User: The target is the quinol monooxygenase YgiN from Actinomycetes.

Target sequence: MPEVNVVAVIKAREGKGDELATALTGLANATHGEGGCIHYSLHRGLQDADTFVTVEKWGSQQDLEGHMAAPHMQAAISQFQSLLAGAPTIIPLGAISLDDAEKGIF

Starting minibinder: NKAVAMFQILWGIDMLKSGDYSEEQVEEMYKTLEDIREEYEGTEFGEKAEELLKLFEEVLERFQQ

Co-folded model of the target and the binder:
């Protein structure tokens, strides 16, 4: 089963950016405990501090589906309703092979 | 993608429970659920999307009355 990459874009409601950063940090830390999580990094916009981006790699499609069903993800969804401006944008991705395996993958 | 559909269905369910949404957010979720119903027709995801569409239709009617 091929690995699956994900980029998610998450936008805070006005005035909720710092609170969202804390909540997303908690989710990221819990997510690192999942056996299918190969990479999960969290980023905050340099020009828009209410925008956050996760960059993710999962061992398989099934691993990503397991993440979506995880208790910590369901708890995060409940927490996010009051913090986010809208639903996250979630973009599943397949890697394109590149010549430099170190610079071309994460 | 099934993982994205799973997330959107869960988000929609929690959205209804919270009651904390704008008309625009409800319209966006309604369109998302329509897409899921069409893409996953004949599956449990399609059936859940259809179920949620009926609930979101009632919410939209209240905004547009």
């Amino acid at each position: 089963m091929p690995e699956v990459n994900v980029v998610a874009v998450i936008k805070a409601r006005e005035g909720k950016g710092d609170e969202l950063a804390t909540a997303l940090t908690g989710l990221a830390n819990a997510t690192h405990g999942e056996g299918g999580c190969i990479h999960y990094s969290l980023h905050r916009g340099l020009q828009d501090a209410d925008t956050f981006v996760t960059v993710e790699k999962w061992g398989s499609q099934q691993d990503l589906e397991g993440h979506m069903a995880a208790p910590h993800m369901q708890a995060a969804i409940s927490q996010f309703q009051s913090l986010l401006a809208g639903a996250p944008t979630i973009i599943p991705l397949g890697a394109i092979s590149l010549d430099d395996a170190e610079k071309g993958i994460f | 993608n099934k993982a994205v559909a799973m997330f959107q269905i869960l988000w929609g369910i929690d959205m209804l429970k919270s009651g904390d949404y704008s008309e625009e957010q409800v319209e966006e979720m309604y369109k998302t659920l329509e897409d899921i119903r069409e893409e996953y027709e004949g599956t449990e995801f399609g059936e859940k999307a259809e179920e949620l569409l009926k609930l979101f239709e009632e919410v939209l009617e209240r905004f547009q009355q």

Every structure and binding effect discussed here is a computational prediction, not a measurement. What happens when binder Lys2 is changed to Tyr?

Advisor: Predicted binding is reduced, so the starting sequence remains the working design. Either residue, in the binder's first helix, rests against target Glu65, but tyrosine lacks the positive charge that probably suits this acidic neighbor. Binder Ala3 also loses contact with target Met68.

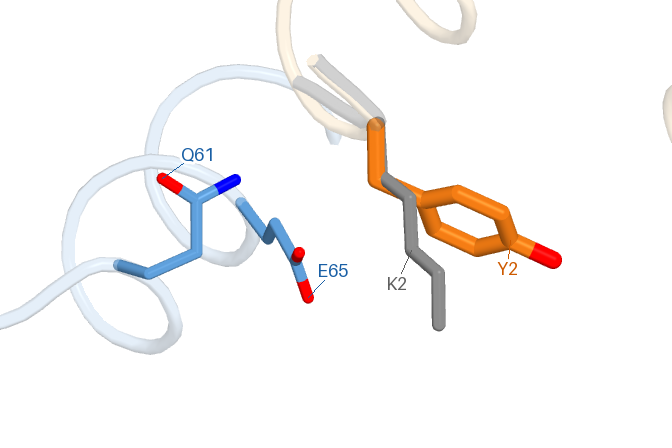
Binder Lys2 to Tyr, with the old side chain gray, the new one orange, and target Gln61 and Glu65 blue. These views use one predicted model apiece and draw its polar contacts as dashes; the text goes by what most predictions agree on, which may be fewer bonds.

User: What about Ala3 to Met with Met6 to Pro?

Advisor: The pair is predicted to be strongly deleterious. Binder residue 3 trades target Glu65 and Met68 for target Val4, Gln61 and Pro92, while binder Asn1 loses its hold on the latter two. Proline probably also distorts the first helix, though the effects cannot be separated.

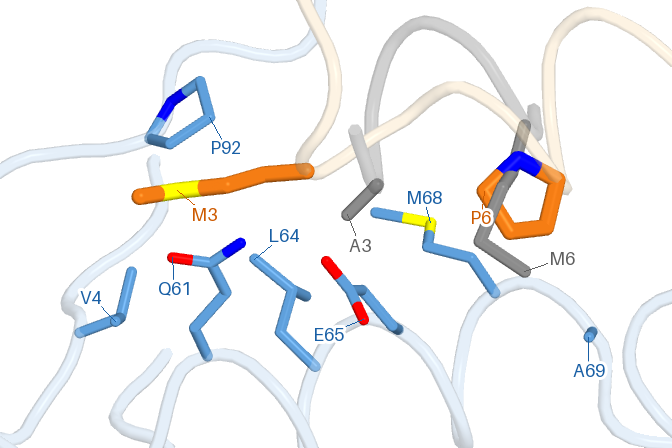
Binder Ala3 to Met and Met6 to Pro, with target Gln61, Glu65, Met68 and Pro92.

User: And Asn1 to Met with Met6 to Lys?

Advisor: This is a predicted loss. At the binder's tip, methionine touches target Gln61, Leu64 and Pro92 but gives up asparagine's hydrogen bond to Gln61. Binder Lys6 abandons the packing that methionine made against target Glu65 and Met68.

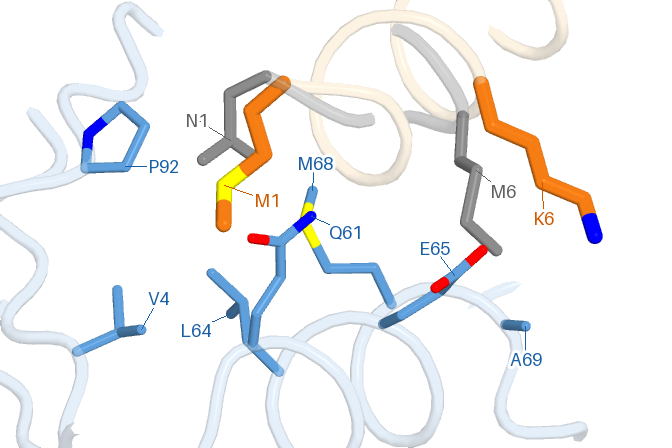
Binder Asn1 to Met and Met6 to Lys, with target Gln61, Leu64, Glu65 and Met68.

User: How do Lys2 to Ile, Ala3 to Asp, Met6 to Phe and Asp20 to Asn fare together?

Advisor: They are predicted to destabilize the complex greatly. Binder positions 2 and 6 lose steady contact, and Asp3 puts a negative charge beside target Glu65. In the binder's loop, Asn20 replaces a salt bridge to target Arg13 with a backbone hydrogen bond. Poorer charge matching probably contributes.

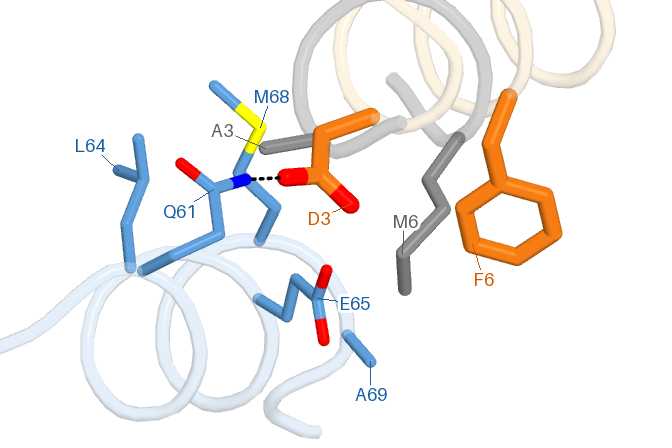
Binder Ala3 to Asp and Met6 to Phe, with target Gln61, Glu65 and Met68.

User: What does Asp14 to Met do?

Advisor: Predicted binding is improved, and this becomes the working design. Methionine, in the first helix, still lies against target Ile77, Ser78 and Gln81, although aspartate's hydrogen bonds to the latter two disappear. Those bonds may not repay the cost of holding a charge beside the nonpolar isoleucine.

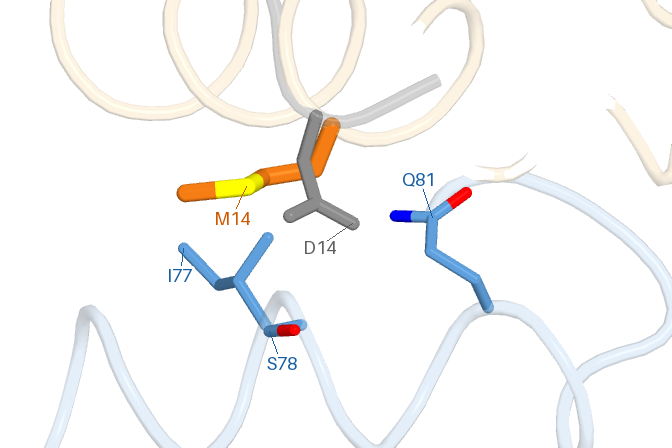
Binder Asp14 to Met, with target Ile77, Ser78 and Gln81.

User: What about Trp11 to His with Met14 to Gln?

Advisor: That brings a large predicted loss. From the first helix, binder Trp11 spans target Ile77, Phe80, Gln81, Leu84 and Gly86 through Pro88. Histidine only touches target Ala87 and hydrogen-bonds to Gln81, which binder residue 14 no longer contacts. The smaller, more polar ring probably covers this largely hydrophobic patch poorly, though its effect is not isolated.

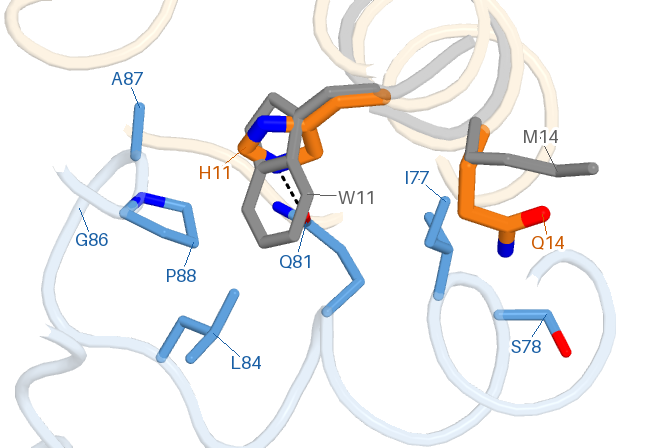
Binder Trp11 to His and Met14 to Gln, with target Ile77, Gln81, Leu84 and Ala87.

User: And Met15 to Gln?

Advisor: The mutation is predicted to be about neutral, and the working design keeps Met15. Either side chain at this first-helix position only grazes target Gln81.

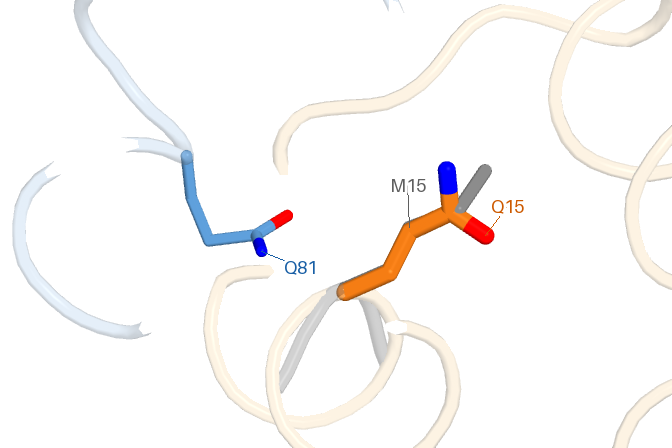
Binder Met15 to Gln, with target Gln81.

User: What comes of Met6 to Gly with Phe7 to Gln?

Advisor: By the model, this design is far less likely to bind. It cannot be placed reliably on the target, so its contacts are unknown. Binder Phe7, in the first helix, ordinarily sits among target Met68, Ile77, Pro88 and Ile90. Glutamine plausibly suits that nonpolar pocket poorly, and glycine may loosen the helix.

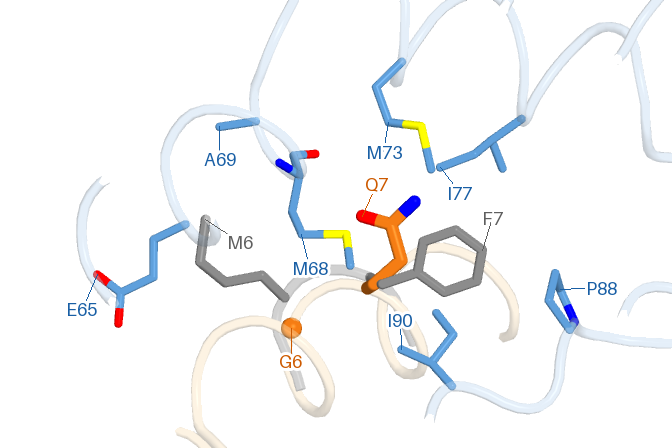
Binder Met6 to Gly and Phe7 to Gln, with target Met68, Ile77, Pro88 and Ile90.

User: How about Leu10 to Gln?

Advisor: Predicted binding is essentially unchanged, so Leu10 stays in the working design. This first-helix leucine touches target Gln74 and Ile77. Glutamine keeps the Ile77 contact and hydrogen-bonds to the backbone of target Met68, apparently an even trade.

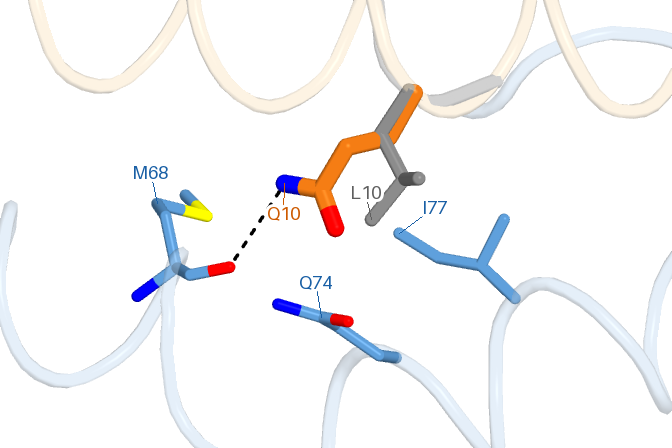
Binder Leu10 to Gln, with target Met68, Gln74 and Ile77.

User: And Asn1 to Ser with Phe7 to Tyr?

Advisor: Predicted binding is sharply reduced, and no trustworthy bound arrangement emerges. Tyrosine's hydroxyl may be hard to bury in the nonpolar pocket, and serine may be too short to reach target Gln61, but both explanations are conjecture.

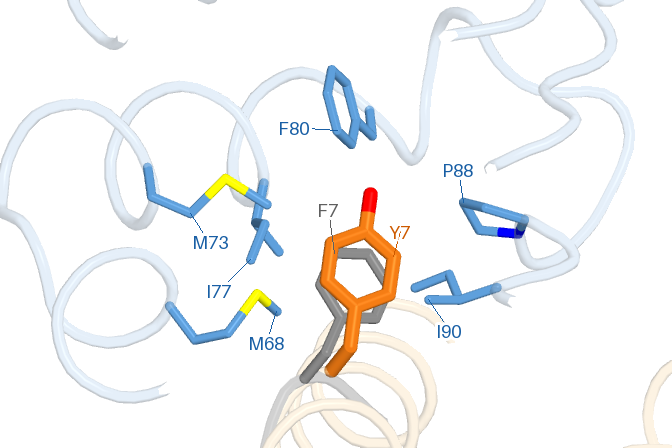
Binder Phe7 to Tyr, with target Met68, Met73, Ile77, Phe80 and Ile90.

User: What happens with Ala5 to Val and Met14 to Ala?

Advisor: The pair is predicted to be beneficial, and both enter the working design. Binder position 5, in the first helix, has no lasting target contact either way. Binder Ala14 touches target Gln81 but no longer reaches Ile77 or Ser78. The contacts do not explain the gain, and neither mutation can take sole credit.

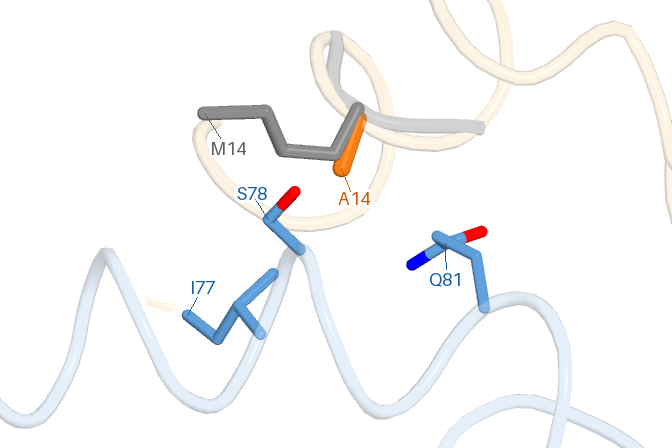
Binder Met14 to Ala, with target Ile77, Ser78 and Gln81.

User: What about Lys2 to Ile with Ser18 to Thr?

Advisor: These are predicted to destabilize the complex. Binder Thr18, late in the first helix, keeps serine's contact with target Gln81 and adds a hydrogen bond. Binder Ile2 still touches target Glu65, but losing the positive charge may outweigh that bond.

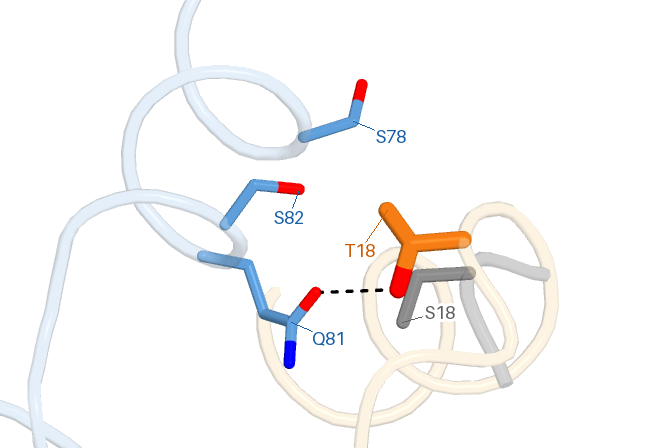
Binder Ser18 to Thr, with target Ser78, Gln81 and Ser82.

User: And Met15 to Gly?

Advisor: The predicted loss is large. A backbone hydrogen bond replaces the glancing contact with target Gln81, but binder Trp11 loses target Ile77. Glycine's flexibility may unsettle the helix that positions the tryptophan.

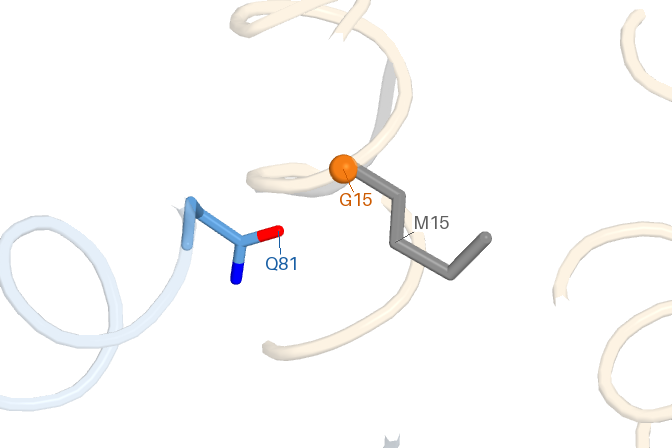
Binder Met15 to Gly, with target Gln81.

User: How does a design with Phe7 to Ile, Ala14 to Tyr, Asp20 to Asn and Gln25 to Thr fare?

Advisor: It is less likely to bind, by the model. Binder Ile7 touches target Met68 and Met73 but misses Ile77, Pro88 and Ile90. The salt bridge to target Arg13 disappears, as does the hydrogen bond from the binder's second-helix Gln25 to the backbone of target Ala85. Binder Tyr14 adds contact with target Ile77 and Ser78, apparently without compensating.

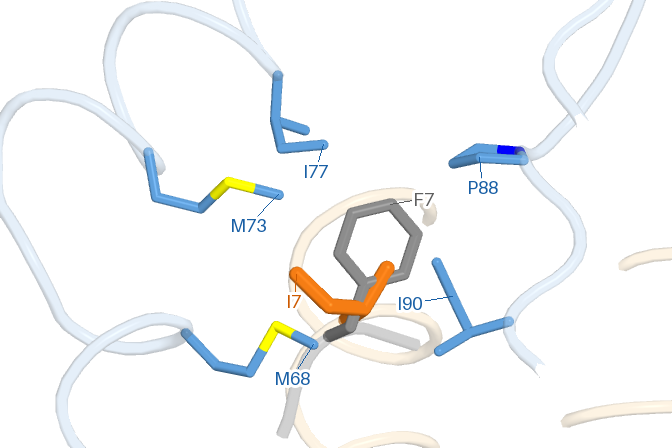
Binder Phe7 to Ile, with target Met68, Met73, Ile77, Pro88 and Ile90.

User: What does Phe7 to Leu do alone?

Advisor: It is predicted to be strongly deleterious. Leucine keeps target Ile77, Pro88 and Ile90 but loses Met68, and binder Trp11 slips off target Ile77 and Phe80. Hydrophobicity alone seems insufficient: the phenyl ring probably both fills the pocket and helps seat the tryptophan.

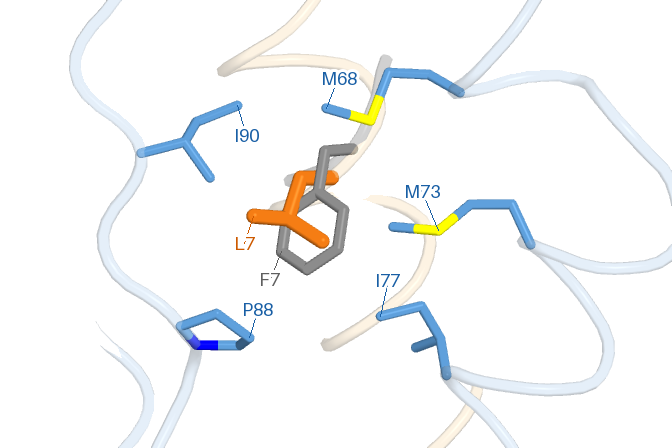
Binder Phe7 to Leu, with target Met68, Ile77, Pro88 and Ile90.

User: What about Lys2 to Arg, Met6 to Ile, Leu10 to Gln and Glu44 to Asp?

Advisor: Together they are predicted to stabilize the complex, and all join the working design. Binder Arg2 adds a salt bridge to target Glu65, and Ile6 extends methionine's packing to target Ala69. Binder Gln10 keeps target Ile77 while hydrogen-bonding to Gln74 and the Met68 backbone. Position 44, in the binder's third helix, stays out of steady contact. Since Leu10 to Gln alone is about neutral in an earlier design, the gain may depend on its companions.

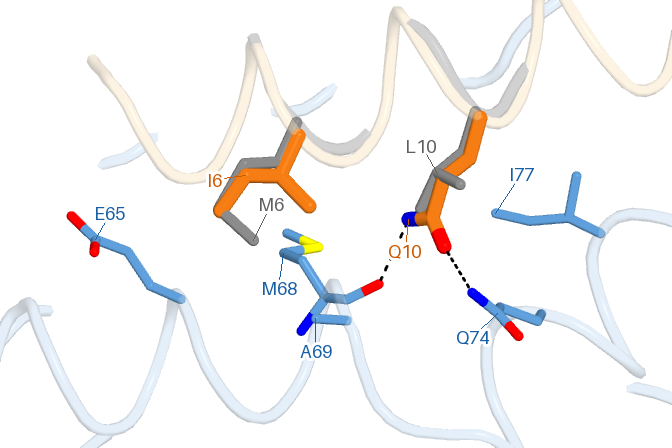
Binder Met6 to Ile and Leu10 to Gln, with target Glu65, Met68, Ala69 and Gln74.

User: And Phe7 to Met with Gln10 to Glu?

Advisor: Predicted binding is greatly reduced. Binder Met7 misses the ring's contacts with target Met73 and Pro88. Binder Glu10 still bonds to target Gln74 but loses the Met68 backbone, probably because it lacks glutamine's hydrogen-bond donor. Binder Trp11 also loses target Ile77.

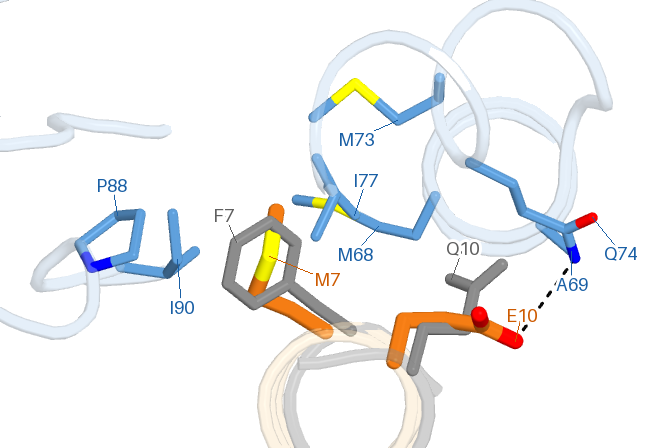
Binder Phe7 to Met and Gln10 to Glu, with target Met68, Met73, Gln74 and Pro88.

User: What happens with Met15 to Arg?

Advisor: This gives a large predicted loss. Arginine, like methionine, only brushes target Gln81, so its own contacts offer no explanation. Binder Trp11 parts from target Ile77, as it does with glycine here but not glutamine, which suggests an indirect effect.

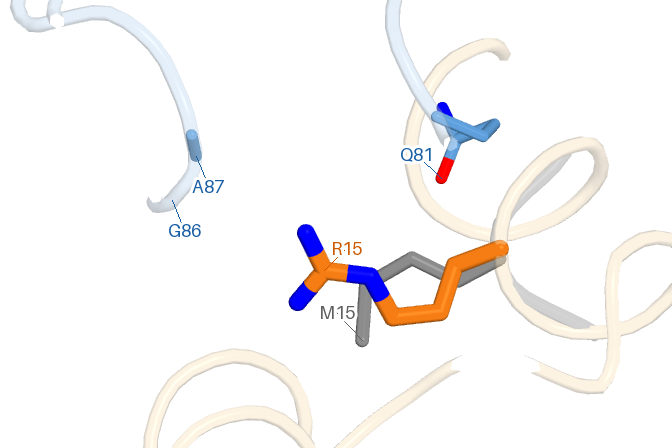
Binder Met15 to Arg, with target Gln81, Gly86 and Ala87.

User: Which design is best overall?

Advisor: It is the working design carrying Lys2 to Arg, Ala5 to Val, Met6 to Ile, Leu10 to Gln, Asp14 to Ala and Glu44 to Asp. Predicted binding is greatly improved over the start, and the interface is modelled with confidence.

Final sequence: NRAVVIFQIQWGIAMLKSGDYSEEQVEEMYKTLEDIREEYEGTDFGEKAEELLKLFEEVLERFQQ

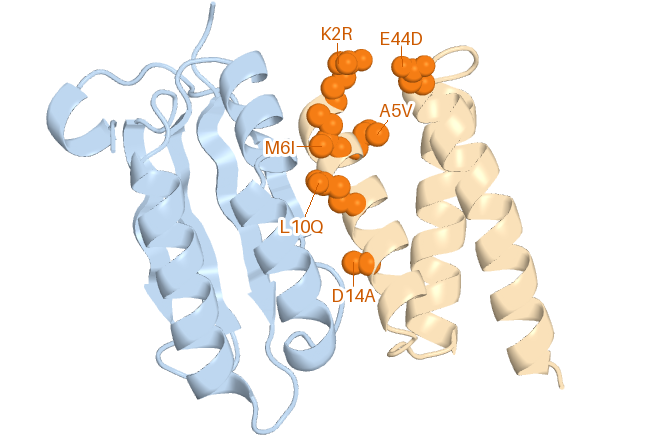
The whole final complex, with the target pale blue, the binder pale orange and side chains that differ from the start as orange spheres.

User: What does this target want from a binder?

Advisor: The predictions favor a helix that sets Phe7 among target Met68, Met73, Ile77, Pro88 and Ile90, and lays Trp11 across target Ile77, Phe80 and Leu84. Around these anchors, they favor a positive binder residue 2 near target Glu65, a small residue 3, isoleucine or methionine at 6, glutamine or leucine at 10, and an uncharged residue such as alanine at 14. At the edges, the best design keeps polar links from binder Asn1, Asp20 and Gln25 to target Gln61, Arg13 and Ala85, respectively.

The predictions argue against replacing either aromatic anchor, placing an acid beside target Glu65, putting glycine or proline in the first helix, or using arginine at binder position 15, though several of these lessons rest on combined mutations. Every design that parts binder Trp11 from target Ile77 shows a large predicted loss, even when new hydrogen bonds form.